The starting design is a nanobody whose CDRs and framework both rest against the target, a polymerase beta nucleotidyltransferase domain-containing protein from the Terrabacteria group. Structures and outcomes here are all computed, so each verdict reflects a modelled interface and never an experiment.

The target sequence: MKYNLPDRILREIVSFAKEHSITKIILFGSRARGMNTERSDIDIAVYGGDFDGFYWDVKEKTHSLLMFDIVQADVSISDELKEEIEKDGVVIYEKA

The starting nanobody, numbered sequentially rather than by an antibody scheme: EVQLVESGGGLVQAGGSLRLSCVASGITYNLLNMAWYRQPPGNERDWVATILGGSLDYADSVKGRFTVSRDNAKNTLYLQMNSLEPEDTATYYCWDGVRDIWGQGTLVTVSS

This is the structural model for those sequences.
Amino acid sequence: MKYNLPDRILREIVSFAKEHSITKIILFGSRARGMNTERSDIDIAVYGGDFDGFYWDVKEKTHSLLMFDIVQADVSISDELKEEIEKDGVVIYEKA
Amino acid sequence: EVQLVESGGGLVQAGGSLRLSCVASGITYNLLNMAWYRQPPGNERDWVATILGGSLDYADSVKGRFTVSRDNAKNTLYLQMNSLEPEDTATYYCWDGVRDIWGQGTLVTVSS
């Protein structure tokens, strides 16, 4: 099964995460399961750091027309979402 | 600290095969977000392939010829390169996306 997250977008996400001192990013949803289409949303759970700075960099500066669903996962989120992240999530960035 | 060390490069005739290895040392992980890149002489570093979770993706120029695999017990990512062409000549780098670190590279030269 193939994942479908373009390499440029992945590298941009990681670059913005470092710039904003994010501690961890987890990909979830259809792209984490390898069941996405080319047009599927990019669903990421973001932990720590300067969430707002990271959020706006992703929305404004990524080279993508795809929709991003960016969740601040170190605040209160629904149990359903927590379960989805725990079940299918793939860590794409983690600060040392 | 985590370090990546590539190996397996060398000189090979067109049509030949090589297998590259990228050993991750310093921390025990699953190899969750890893990629291969290559830098042809005098050019920019180009994306080759990514493994993310259980999913694989390849640049169009290498599909069907290159295969990525991993051995989590050995913390090793592999790139099997078949049907090599002179334009595959490059220094090959592995990238750990989780830590955003690069290896020092291994040179592959494909002669015509």
């Amino acid at each position: 099964m193939k994942y479908n997250l373009p390499d440029r977008i992945l590298r941009e996400i990681v670059s913005f995460a470092k710039e904003h001192s994010i501690t961890k990013i987890i990909l979830f949803g259809s792209r984490a399961r390898g069941m996405n289409t080319e047009r599927s949303d990019i669903d990421i759970a973001v932990y720590g750091g300067d969430f707002d700075g990271f959020y706006w960099d992703v929305k404004e500066k990524t080279h993508s027309l795809l929709m991003f669903d960016i969740v601040q996962a170190d605040v209160s989120i629904s149990d359903e979402l927590k379960e989805e992240i725990e079940k299918d999530g793939v860590v794409i960035y983690e600060k040392a | 600290e985590v370090q990546l060390v590539e190996s397996g490069g060398g000189l090979v005739q067109a049509g030949g095969s090589l297998r590259l290895s990228c050993v991750a040392s310093g921390i025990t992980y699953n190899l969750l977000n890893m990629a291969w890149y290559r830098q042809p002489p005098g050019n920019e570093r180009d994306w080759v392939a990514t493994i993310l979770g259980g999913s694989l993706d390849y640049a169009d120029s290498v599909k069907g010829r290159f295969t990525v695999s991993r051995d989590n017990a050995k913390n090793t990512l592999y790139l099997q390169m078949n049907s090599l062409e002179p334009e595959d000549t490059a220094t090959y780098y592995c990238w750990d996306g989780v830590r955003d670190i690069w290896g020092q590279g291994t040179l592959v030269t494909v002669s015509s």

Along a target helix, the binder's W47 meets D7, its Y37 and W102 meet R11, and its W95 covers L10 and R11. In CDR3, binder D100 forms a salt bridge with target K18, while V98 and R99 engage the target strand ending at E94. N33 in CDR1 reaches target I92, and CDR2 lies by the target's N-terminal loop. This design is the current lead, and replacements are always made on whichever design holds that place.

We begin with N33→S/L52→F. Binder N33 rests against target L10 and I92 and hydrogen-bonds to the I92 backbone, while L52 in CDR2 contacts target L5. The modelled interface deteriorates sharply. No reliable pose emerges, so we can only guess whether serine is too short or phenylalanine too bulky.

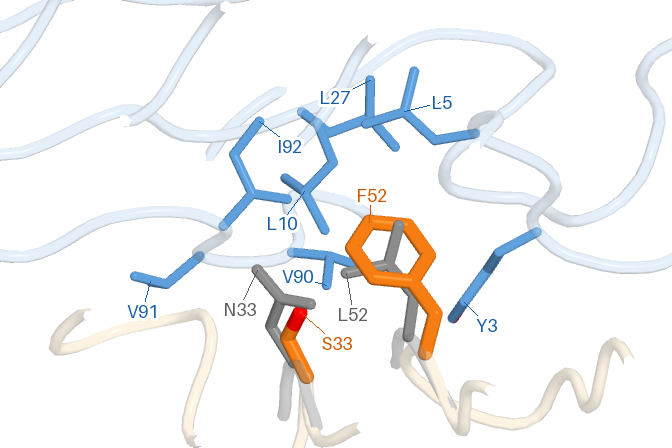
N33→S/L52→F near target L5, L10 and I92, with old side chains gray, new ones orange and target residues blue. These views use one predicted model apiece and draw its polar contacts as dashes; the text counts only contacts that most of the models share.

Next comes L52→Y/D57→Y, both in CDR2. The leucine touches target L5, and the aspartate has no steady partner. This design comes out far behind in the prediction. Its placement is again uncertain; a ring may fit poorly at 52, though the second tyrosine could also be responsible.

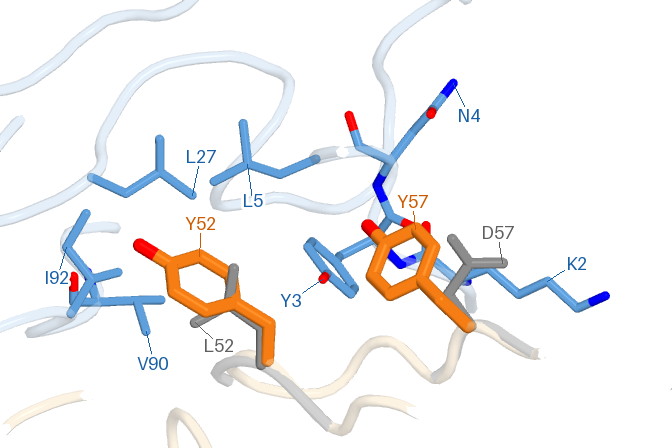
L52→Y/D57→Y laid onto the earlier pose, near target K2, Y3, L5 and V90.

Now take L32→Q/L56→T. L32 in CDR1 only grazes target V90, and L56 in CDR2 makes no lasting contact. The modelled interface improves, and this becomes the current lead. Q32 lies against target V90 and V91 and hydrogen-bonds to the V91 backbone, while T56 brushes target K2. Binder R99 loses its hydrogen bond to the target's E94 backbone. Glutamine's amide can satisfy a strand edge as leucine cannot, a plausible source of the gain, although threonine may contribute.

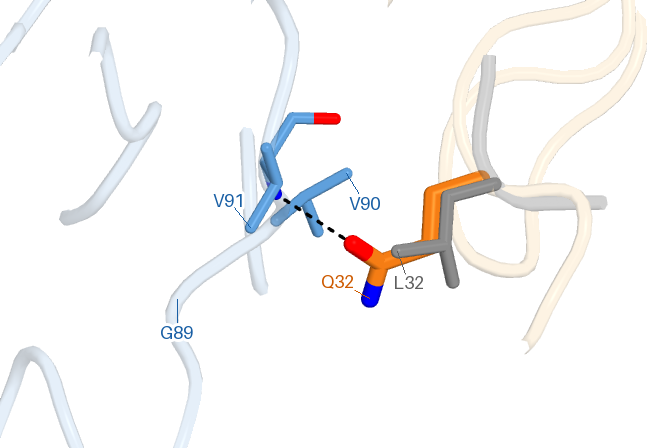
L32→Q beside target G89, V90 and V91.

In Y29→E/G97→Y, the CDR1 tyrosine has no regular partner, and the CDR3 glycine lightly touches target V14, I92 and Y93. The pair is predicted to destabilize the complex severely. The model finds no convincing arrangement, perhaps because a large ring has no room where glycine sat so close to the target.

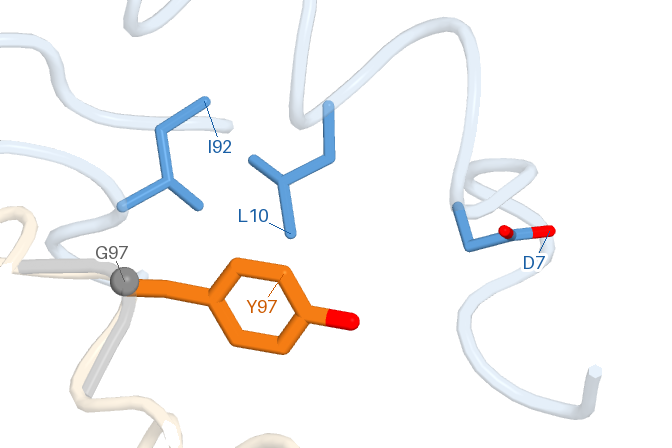
G97→Y with target D7, L10 and I92.

With Y29→H/L52→M we revisit two positions. Y29 still has no partner, while L52 now contacts target L5 and V90 and hydrogen-bonds through its backbone to target N4. The design is predicted to bind more weakly. H29 stays out of contact, and M52 spreads over target N4, L5, L10 and I92 without that bond. Binder R99 regains its backbone bond, but Y37 comes away from target R11 and S55 from target N4. The longer methionine may shift how the nanobody sits.

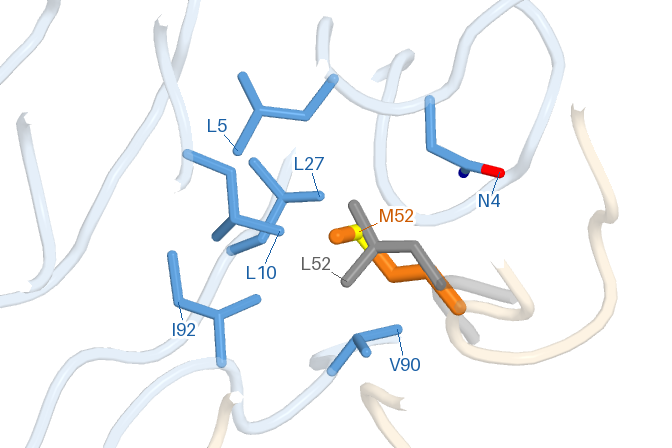
L52→M among target N4, L5, L10, V90 and I92.

D57→N/D100→N turns two acids into amides. Binder D57 skims target K2 and Y3; D100 contacts target V14 and pairs with K18. The prediction is that this is very harmful. There is no dependable pose to inspect, but neutral asparagine cannot form the salt bridge, which is one likely cost.

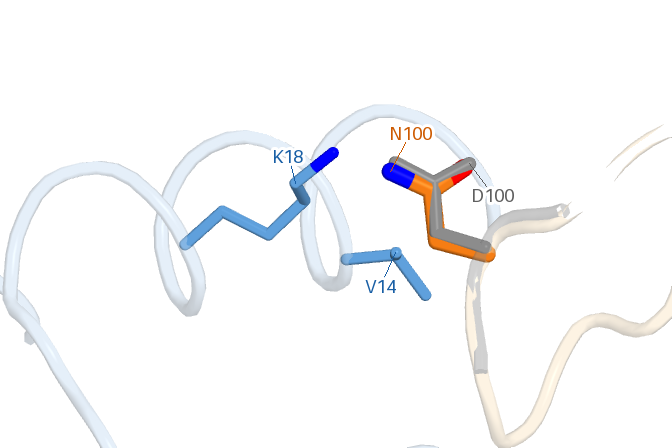
D100→N laid onto the earlier pose, beside target V14 and K18.

Consider Q32→F/S55→D. The glutamine bonds to the target's V91 backbone, and the CDR2 serine touches and hydrogen-bonds to target N4. Here the modelled interface deteriorates. F32 keeps only faint contact with target V90 and V91, and binder L52 leaves V90, while D55 meets target M1 and K2 and bonds to the K2 backbone. Phenylalanine cannot replace the amide's hydrogen bond, so suspicion falls on position 32.

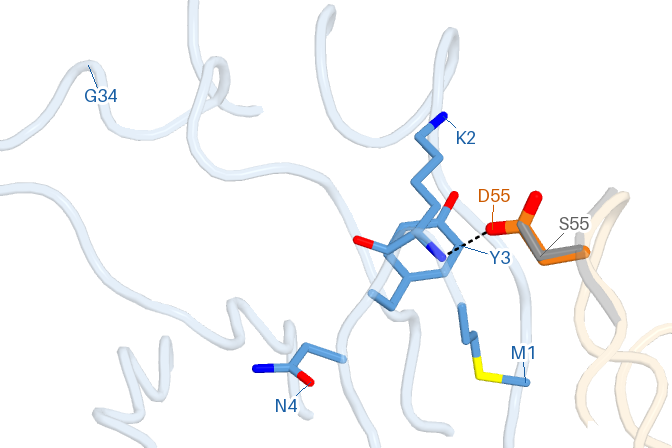
S55→D by target M1, K2, Y3 and N4.

D57→N/D100→E again alters the aspartate near target K2 and Y3 and the one paired with target K18. It falls far behind the current lead in the prediction. N57 settles against target Y3, and E100 keeps target V14 but loses K18. Charge alone may not suffice at 100, since the salt bridge seems to need aspartate's shorter reach. Both designs with these positions changed carry N57, however, so it may share the blame.

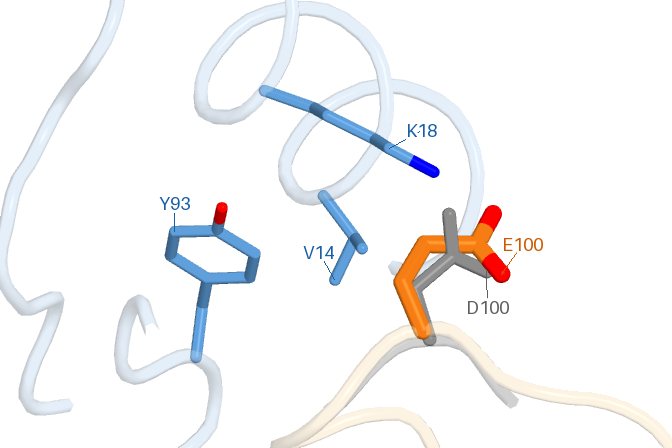
D100→E with target V14, K18 and Y93.

Back in CDR1, Q32→N/N33→F changes the neighbours that bond to the backbone of target V91 and I92. Much weaker binding is predicted. The nanobody has no well-defined position, and both bonds are plausibly at risk: asparagine is shorter than glutamine, and phenylalanine has no polar group.

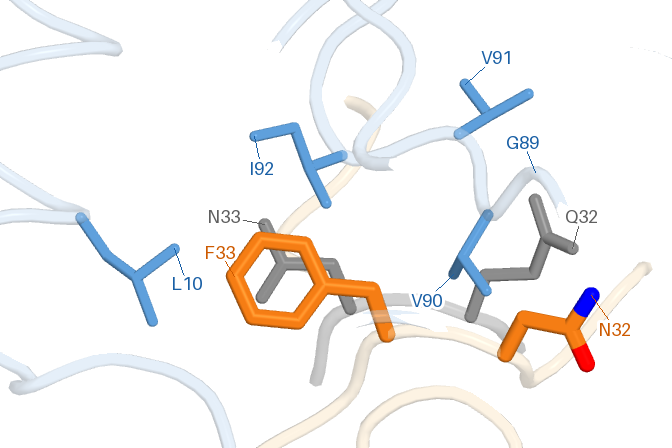
Q32→N/N33→F near target L10, V90, V91 and I92.

Q32→M/V98→Y involves the same target strand. Q32 bonds to target V91, and V98 lies along target V91 through E94, joined to E94 backbone to backbone. The complex is predicted to be strongly destabilized. With no trustworthy pose, we can only infer that methionine forfeits a hydrogen bond and tyrosine may crowd the strand.

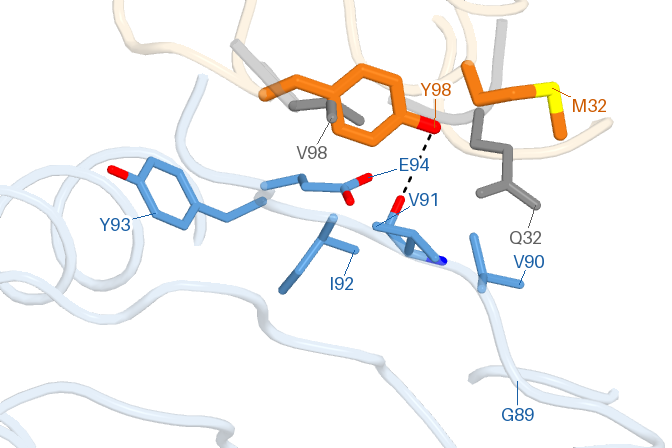
Q32→M/V98→Y along the target stretch from G89 to E94.

Then we have N33→S/L52→I, replacing the asparagine on target L10 and I92 and the leucine by target N4, L5 and V90. The pair is predicted to be harmless, about level with the current lead, which stays. S33 still touches target I92 but loses L10 and the hydrogen bond; I52 contacts target N4, L5 and V90. That bond therefore looks dispensable here. Phenylalanine becomes the likelier culprit in the first design, although the background has since changed.

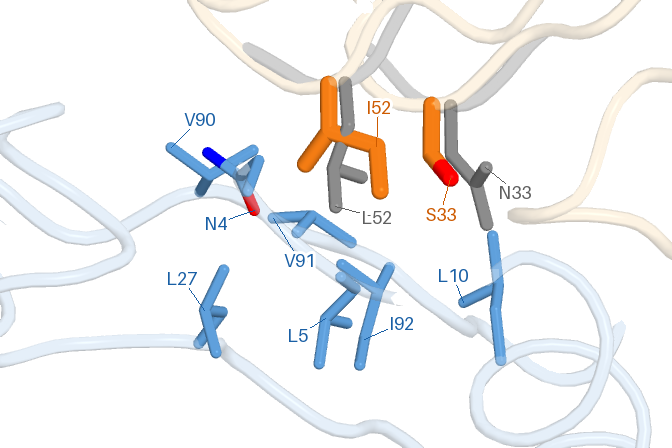
N33→S/L52→I near target N4, L5, L10, V90 and I92.

In N33→I/T56→L, the asparagine contacts target L10 and I92, and the threonine just reaches target K2. The modelled interface deteriorates badly. No pose is well supported. Leucine occupied 56 in the starting design, which points toward I33: a branched, nonpolar side chain may fit poorly against a backbone that accommodates asparagine or serine.

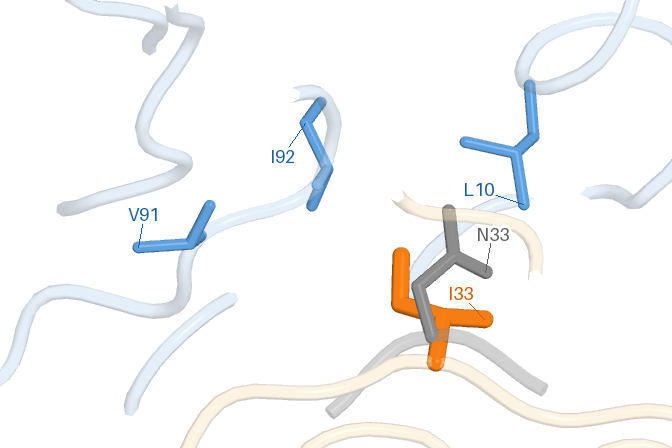
N33→I beside target L10, V91 and I92.

V98→A/D100→E changes CDR3 where valine lines the target strand and aspartate pairs with target K18. These replacements are predicted to be highly harmful. The model cannot place the binder with assurance. Alanine offers less surface to the strand, and glutamate has already missed K18 once, so the losses may add up.

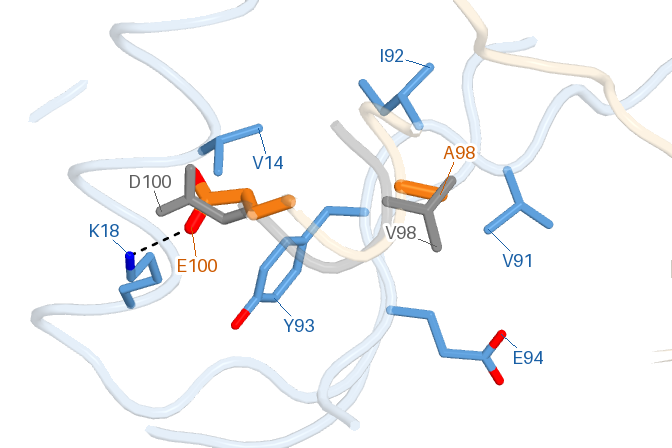
V98→A/D100→E with target V14, K18 and V91 through E94.

Turn to G54→D/S55→D in CDR2, where the glycine has no steady contact and the serine bonds to target N4. This design is predicted to bind more tightly and becomes the current lead. D55 lies against target M1, K2 and Y3 and bonds to the K2 backbone. Binder L52 leaves target L5 and now sits against Y3, L27 and V90. D54 finds no partner, so contacts do not explain its role. Added negative charge may suit the target's lysine-bearing N-terminus, and F32 now looks more responsible for the earlier setback with D55.

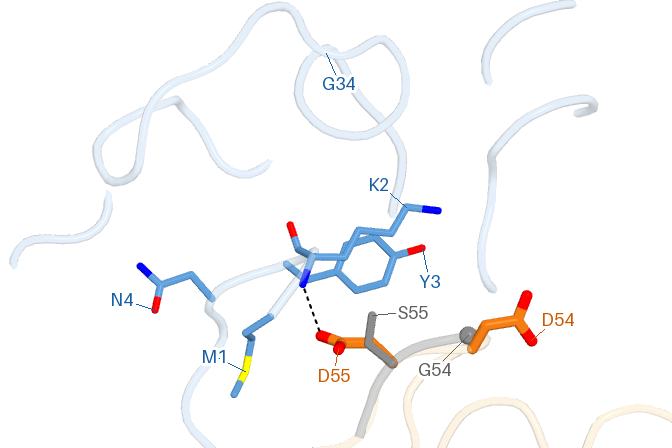
G54→D/S55→D by target M1, K2, Y3 and N4.

With T50→N/V98→T, we change a CDR2 threonine that grazes target L10 and the valine along the target strand. The design comes out behind in the prediction. N50 still only grazes L10, and binder Y37 gains a hydrogen bond to target D7. T98 keeps the backbone bond to target E94 but loses V91 and I92. Threonine has nearly valine's shape, so its polarity probably suits those hydrophobic neighbours less well.

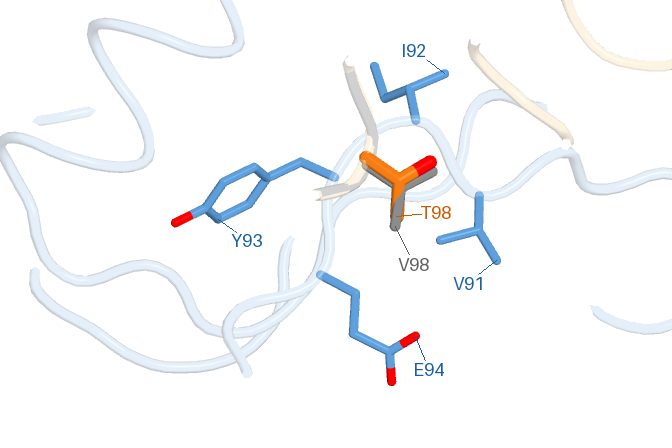
V98→T against target V91, I92, Y93 and E94.

L52→P/D57→S replaces the leucine on target Y3, L27 and V90 and the aspartate now touching target M1. The predicted destabilization is large. No credible pose remains. Proline could distort CDR2 and give up hydrophobic contact, but the loss of D57 may matter too.

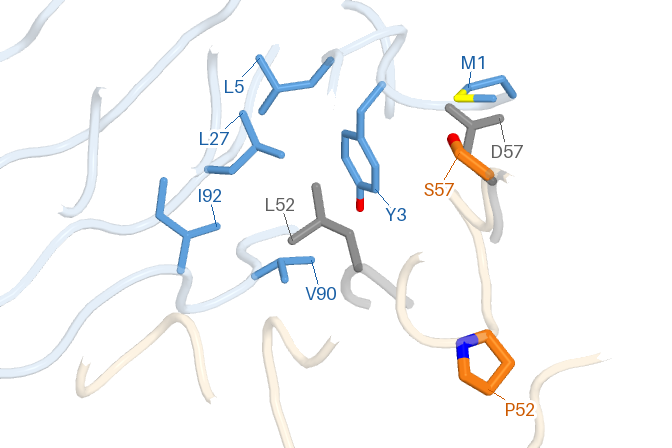
L52→P/D57→S laid onto the earlier pose, near target M1, Y3, L27 and V90.

D55→G/V98→A trims the aspartate on target M1 through Y3 and the valine on target V91 through E94. Weaker binding is predicted. G55 retains only slight contact, and A98 keeps just its backbone bond to target E94. Binder T50 and D57 pick up target Y3, and L52 regains target L5, apparently without making up the loss. The drop is milder than when A98 accompanied E100, which again implicates the glutamate.

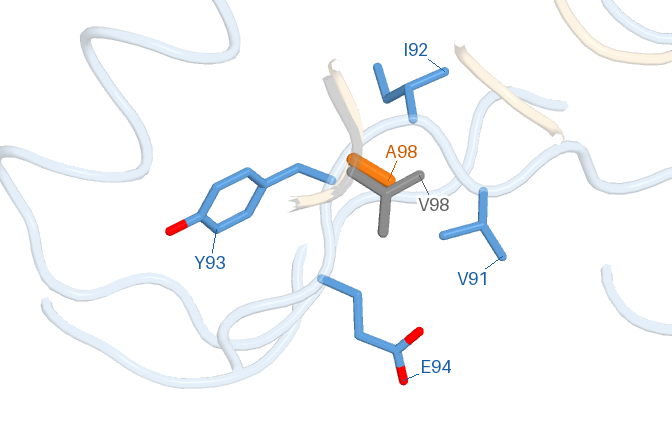
V98→A against target V91, I92, Y93 and E94.

The best design overall carries L32→Q/G54→D/S55→D/L56→T. It comes out far ahead of the start in the prediction, although its modelled interface is only moderately confident.

Its sequence: EVQLVESGGGLVQAGGSLRLSCVASGITYNLQNMAWYRQPPGNERDWVATILGDDTDYADSVKGRFTVSRDNAKNTLYLQMNSLEPEDTATYYCWDGVRDIWGQGTLVTVSS

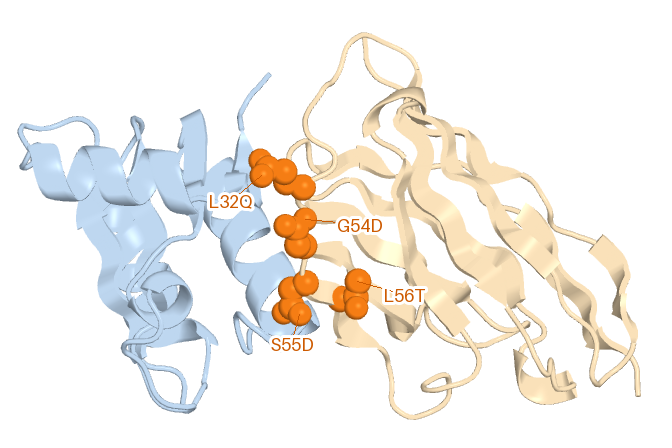
The final complex, with the target pale blue, the binder pale orange and side chains that differ from the start as orange spheres.

So what does this target want? Replacements came in pairs, so individual preferences remain inferences. Along the target's V90 to E94 strand, the predictions favor glutamine at binder position 32 to bond to the backbone, a small polar residue at 33, and valine at 98 for hydrophobic contact. Against the target helix, they favor aspartate at binder position 100 for the K18 salt bridge; the binder's Y37, W47, W95 and W102 supply aromatic contacts there but were never varied. Near the target's N-terminus, they favor leucine or isoleucine at binder position 52 and aspartate at 55, accompanied by D54, T56 and the original D57.

The predictions argue against rings at binder positions 32, 33, 52, 97 and 98, methionine or proline at 52, isoleucine at 33, a smaller or polar residue at 98, and replacing either D57 or D100.